The target was a conserved domain protein from Cyanophyceae.

Target sequence: MQYPVQFQQGIDEFNSGQFYACHDTLEAIWMEAETIEKPFYQGILQIAVAFYHLGNLNWRGGAILLGEGINRLRKFEPEHESVDVETLVDQAVEWLSLVQTTGETGLAQLMEDPPFPLPQVRQTLGESNKSEFK

Starting nanobody binder (numbered sequentially along the chain): QVQLQESGGGLVQAGGSLRLSCAASGTTFGIRYMGWYRQAPGKERELVAGIISDGRIVYADSVKSRFTISRDNAKNTVYLQMNSLKPEDTAVYYCAAGESAFSLDPYWGQGTQVTVSS

Modelled complex:
Amino acid sequence: MQYPVQFQQGIDEFNSGQFYACHDTLEAIWMEAETIEKPFYQGILQIAVAFYHLGNLNWRGGAILLGEGINRLRKFEPEHESVDVETLVDQAVEWLSLVQTTGETGLAQLMEDPPFPLPQVRQTLGESNKSEFK
Amino acid sequence: QVQLQESGGGLVQAGGSLRLSCAASGTTFGIRYMGWYRQAPGKERELVAGIISDGRIVYADSVKSRFTISRDNAKNTVYLQMNSLKPEDTAVYYCAAGESAFSLDPYWGQGTQVTVSS
């Protein structure tokens, strides 16, 4: 992990619902990241900005960014940089389906009382990697 | 509404240099990101370089060390200095501006042709 402190801040911001702050933190990492790593940071920040837009009742913007973020992250499944990417993608796909089914007119009620939690970025412990030493 | 006006394109021999400019006018509050993109015939538009108002910069790998992006925040103008040009740099170069590099509906310029002859 090239920027462990800044990345952890971005994860903490995502998981506390500070989605635009998360975007700013991860964009800074993205600007300096190696090319092969850029889509990983972009995928996460796009999901964050998607929920920022959904929270502001921008249905179209939220759906577009959620789909783009999902597509960016799929190549990093199941795990990358100690992030459980598979679970994040699964949560985001479930939310995208819900947003699309609900439609623009239902978005306010959906965001006020969601039927399941907003996505969380889960970090894997290195238990499998560390135990493989031996 | 924001208007982007590009200038500085043209024909140049390989190894030569060009400097592109893009000035933003209109309601430019909220323009935090400005960037250069290019599209060659039959190819998709690709990022060349981008700059945020706080000075952070991104380059495509193919142009690192040869191209330099800079910005005058007071004039809402972004520049692209292109050195050591190669025929593969031939494209229409577009300026884009928005709140971030990932804005949903960025403003675009009309494009300026850059042609690099061998």

All structures and effects on binding described here came from computational prediction, and none was measured.

## Design 1: Arg56Gly

The first substitution, Arg56Gly, removed a CDR2 side chain that lay against the target's Ala28. The design ranked lower, and the starting sequence remained the working design. Gly56 only grazed the target's Met31, so the cost probably came from leaving this helical surface uncovered.

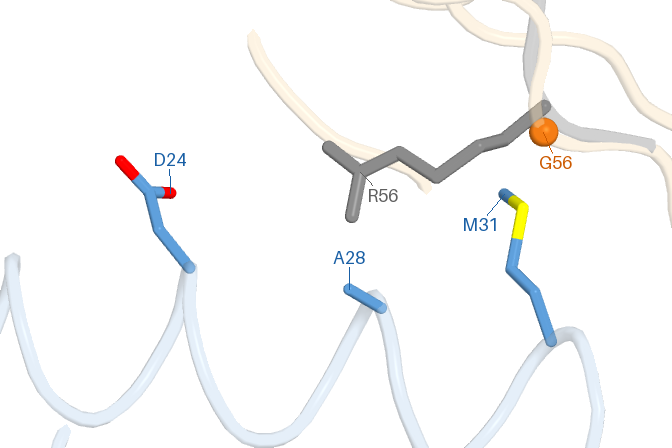
Arg56Gly near the target's Asp24, Ala28 and Met31, with the old side chain gray, the new one orange and target residues blue. Each close-up shows one of several predicted models, with close polar atoms joined by dashes; the text follows the consensus of the predictions, so the two can differ.

## Design 2: Ile52Arg

Ile52, also in CDR2, rested on the target's Met31. Ile52Arg gave a predicted gain and became the working design. Arginine formed salt bridges with the target's Asp24 and Glu27 while packing against Ala28 and Met31, suggesting that its charged tip and long stem suited this partly acidic, partly nonpolar patch.

Elsewhere, the binder's Tyr33 met Met31 and its Arg56 paired with Glu32, while salt bridges from the binder's Arg32 to Glu27 and Asp105 to Arg60 disappeared.

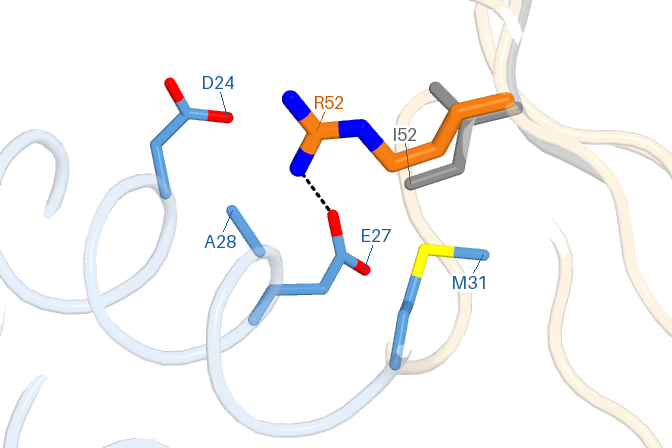
Ile52Arg with the target's Asp24, Glu27, Ala28 and Met31.

## Design 3: Gly50Val

Gly50Val added a branched side chain in CDR2, where glycine had scarcely reached the target's Met31. By the model, this design was far less likely to bind. No reliable complex emerged, possibly because there was too little room for valine.

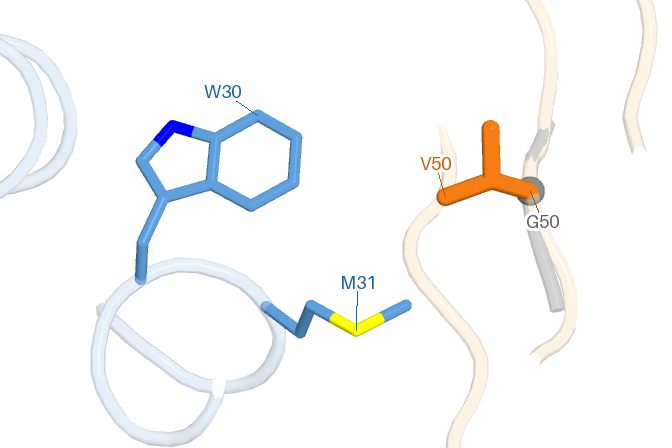
Gly50Val, overlaid on the earlier pose, with the target's Trp30 and Met31.

## Design 4: Leu104Val

In CDR3, Leu104 contacted the target's His53, Gly61 and Leu65. With Leu104Val the modelled interaction became stronger, and the substitution was carried forward. Valine kept Gly61 and Leu65 but gave up His53, and the binder's Asp105 regained its salt bridge with Arg60. The shorter side chain may have let the loop settle more comfortably against the helix.

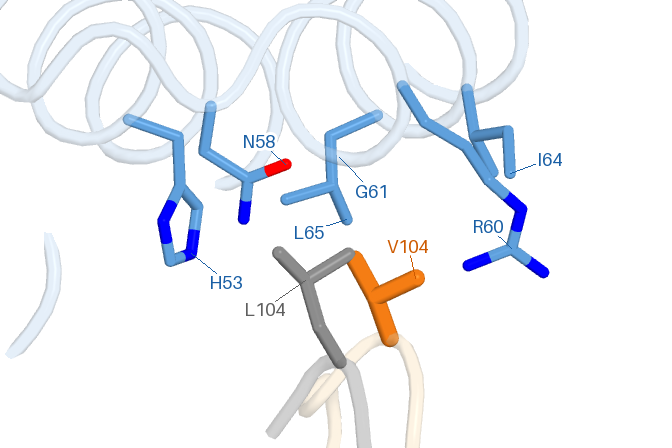
Leu104Val with the target's His53, Arg60, Gly61, Ile64 and Leu65.

## Design 5: Phe102Ser

Phe102Ser replaced a CDR3 ring that packed against the target's Glu27, Trp30, Gln42 and Leu45. A large predicted loss followed. The model could not place the binder with confidence, presumably because small, polar serine could not fill the space beside Trp30 and Leu45.

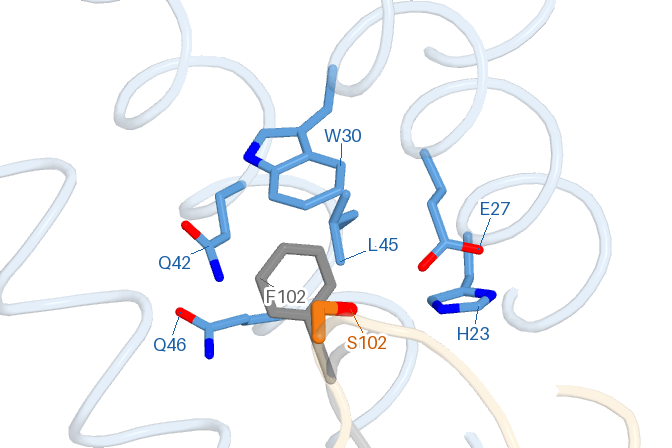
Phe102Ser with the target's Glu27, Trp30, Gln42 and Leu45.

## Design 6: Glu99Tyr

Glu99 in CDR3 made only marginal contact with the target's Tyr20. Glu99Tyr ranked far lower than the working design. The tyrosine nevertheless packed against the target's Tyr20 and His23 and hydrogen-bonded to Asp24, so the contacts did not explain the result.

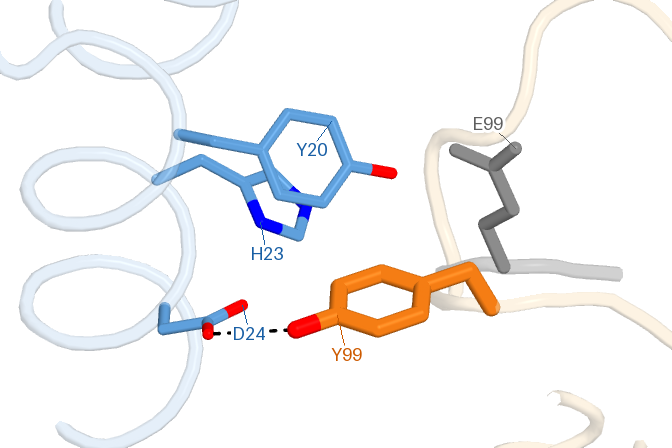
Glu99Tyr with the target's Tyr20, His23 and Asp24.

## Design 7: Arg56Tyr

Arg56Tyr exchanged a side chain that now touched the target's Ala28 and formed a salt bridge with Glu32. The result was a better predicted binder, which became the working design. Tyrosine lay across Ala28, Met31 and Glu32, and this broad packing apparently outweighed the lost charge pair.

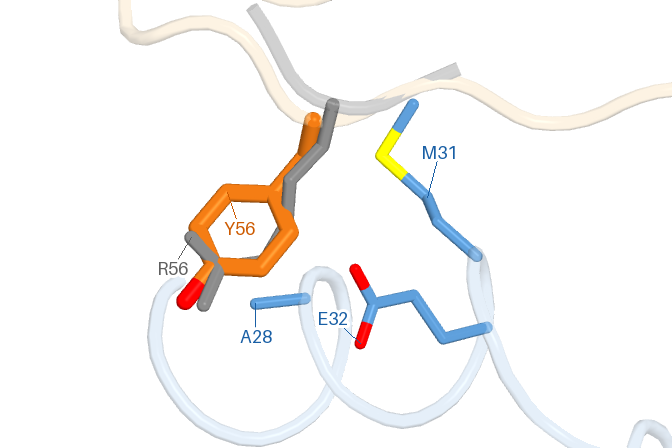
Arg56Tyr with the target's Ala28, Met31 and Glu32.

## Design 8: Phe102Val

Phe102Val put a smaller hydrophobic residue in place of the ring contacting the target's Trp30, Gln42 and Leu45. The design was much less likely to bind, by the model. As with serine, no dependable binding arrangement was found. Nonpolar character alone therefore seemed insufficient, and the ring's size or flat shape probably mattered.

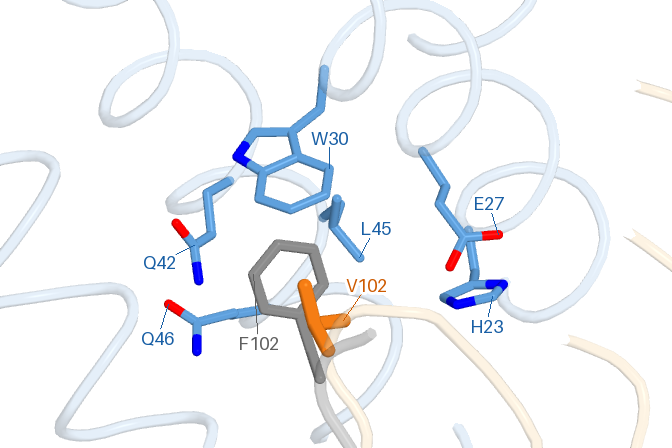
Phe102Val with the target's Glu27, Trp30, Gln42 and Leu45.

## Design 9: Ala101His

Ala101 in CDR3 sat against the target's Trp30 and hydrogen-bonded to Glu27 through its backbone. Ala101His made the modelled interaction much weaker. Histidine preserved the backbone bond and added packing and a side-chain hydrogen bond with Glu27, but the Trp30 contact was lost. A compact methyl group likely fitted beside the tryptophan better than a polar ring.

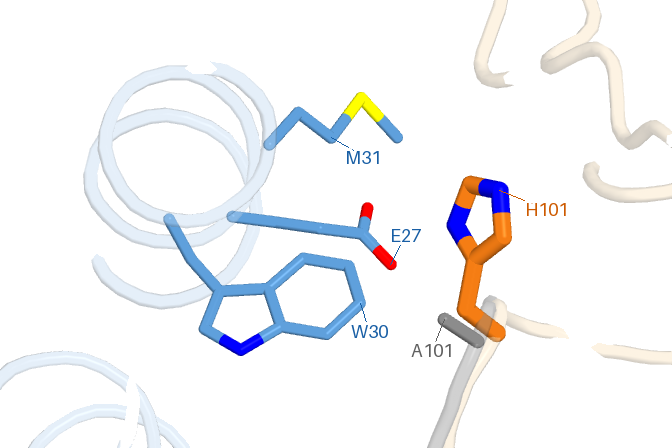
Ala101His with the target's Glu27, Trp30 and Met31.

## Design 10: Ser100Arg

The neighbouring Ser100 formed a hydrogen bond with the target's His23. Ser100Arg produced a far poorer predicted binder, whose position on the target was uncertain. Although the target's Glu27 was nearby, arginine may have been too long for a site that suited a short polar group.

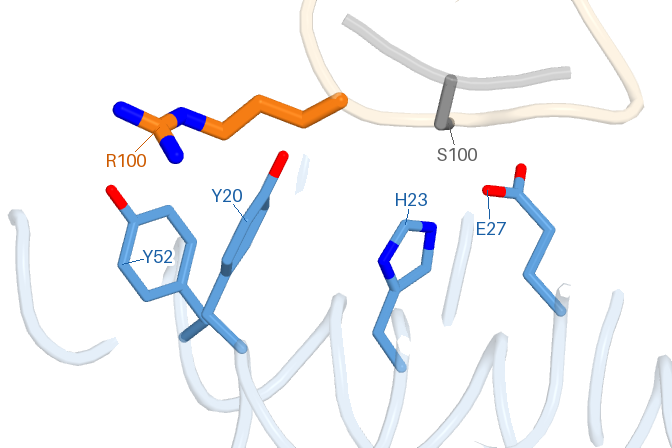
Ser100Arg, overlaid on the earlier pose, with the target's Tyr20, His23, Glu27 and Tyr52.

## Design 11: Tyr33Asn

Tyr33Asn altered a CDR1 residue that leaned on the target's Met31. The predicted loss was large, and the model offered no convincing complex. Aromatic rings pack well against methionine, and the shorter, polar asparagine probably could not provide the same support.

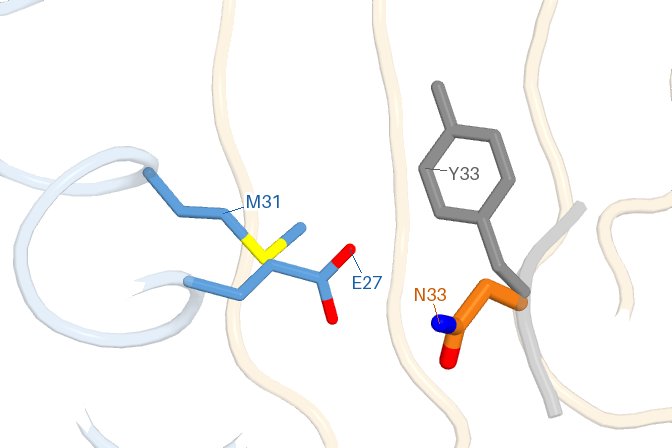
Tyr33Asn, overlaid on the earlier pose, with the target's Glu27 and Met31.

## Design 12: Tyr56Gly

Tyr56Gly removed the ring spanning the target's Ala28, Met31 and Glu32. This design ranked lower than the working design. Glycine again only brushed Met31, and the binder's Arg52 lost a hydrogen bond to the backbone of Asp24. A side chain at position 56 thus seemed to cover the helix and perhaps to steady Arg52.

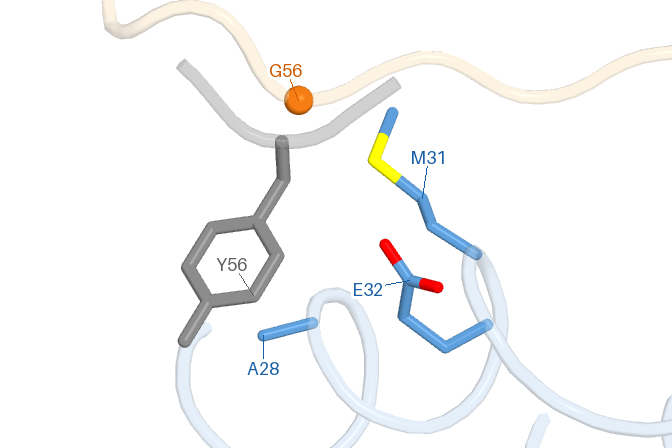
Tyr56Gly with the target's Ala28, Met31 and Glu32.

## Design 13: Tyr56Gln

Tyr56Gln placed a flexible amide where the same ring met the target's Ala28, Met31 and Glu32. The modelled interaction weakened. Glutamine still packed against Ala28 and Met31 and hydrogen-bonded to Glu32 and the Ala28 backbone, while the binder's Glu99 gained a hydrogen bond to Tyr20. However, the binder's Tyr33 left Met31, and its Arg52 lost the bond to the Asp24 backbone. The new polar contacts apparently did not compensate for these losses and the missing ring.

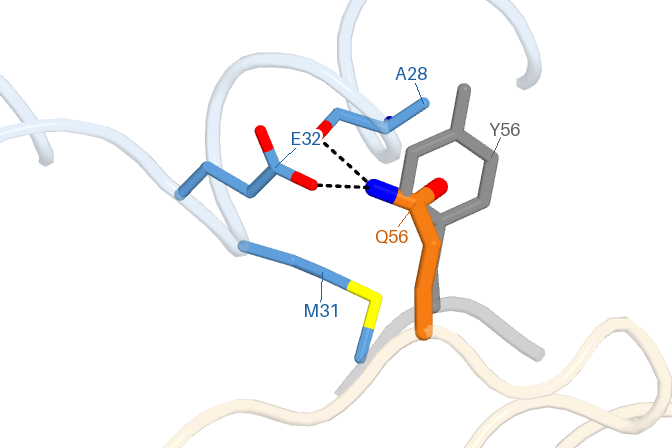
Tyr56Gln with the target's Ala28, Met31 and Glu32.

## Design 14: Gly50Tyr

Gly50Tyr introduced a large ring where glycine made only glancing contact with the target's Met31. The design ranked much lower and could not be positioned reliably. Together with the valine result, this suggested that position 50 lacked room for a bulky side chain, or needed glycine's backbone flexibility.

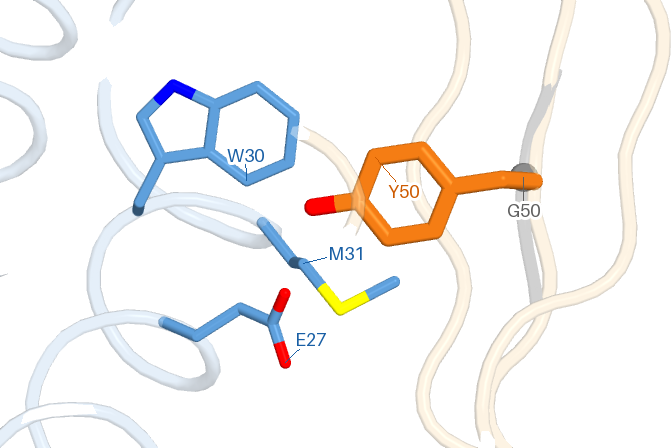
Gly50Tyr, overlaid on the earlier pose, with the target's Glu27, Trp30 and Met31.

## Design 15: Ile57Thr

Ile57Thr changed a CDR2 residue that was hardly in contact with the target's Met31. The ranking was essentially unchanged, and the working design was retained. Threonine had the same faint contact, consistent with a side chain that contributed little to the interface.

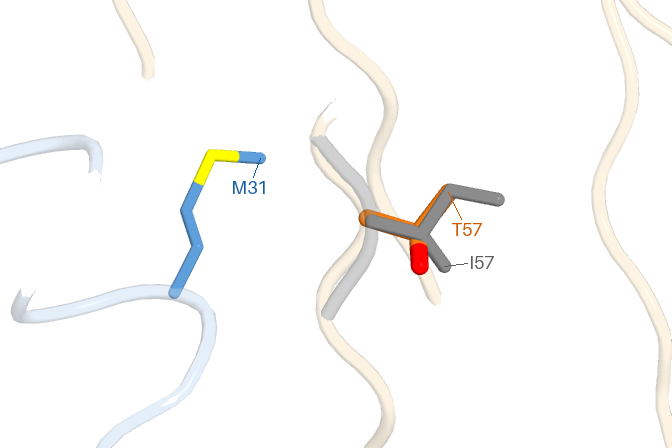
Ile57Thr with the target's Met31.

## The resulting design and the target's preferences

The best design combined Ile52Arg+Arg56Tyr+Leu104Val. It ranked far higher than the starting nanobody, and its interface was predicted with confidence.

Final sequence: QVQLQESGGGLVQAGGSLRLSCAASGTTFGIRYMGWYRQAPGKERELVAGIRSDGYIVYADSVKSRFTISRDNAKNTVYLQMNSLKPEDTAVYYCAAGESAFSVDPYWGQGTQVTVSS

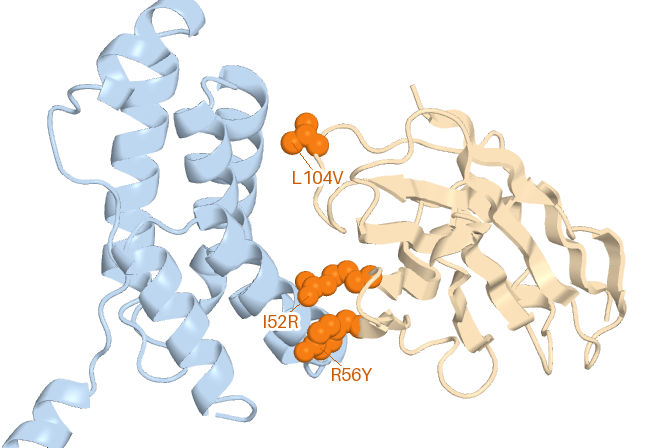
The final complex, with the target pale blue, the binder pale orange and side chains differing from the start shown as orange spheres.

The predictions favored close packing around the target's Trp30 and Met31. On the binder, this meant a large aromatic residue at 102, compact alanine at 101, and tyrosines at 33 and 56, supported by the untested Leu47 and Val58. Valine was preferred to leucine at 104, against the target's Gly61 and Leu65.

Around this core, the model favored arginine at binder position 52, reaching the target's Glu27 and the Asp24 backbone, and a short polar residue at 100, facing His23. The binder's Arg32, Asp61 and Asp105 made further polar contacts with Asp24, Thr35 and Arg60, respectively, although none was varied. Position 57 tolerated threonine.

The predictions argued against adding bulk at binder positions 50, 99, 100 and 101, and against replacing the rings at 33, 56 and 102 with smaller residues. They favored preserving the fit around the target's Trp30 and Met31 over adding hydrogen bonds at its expense.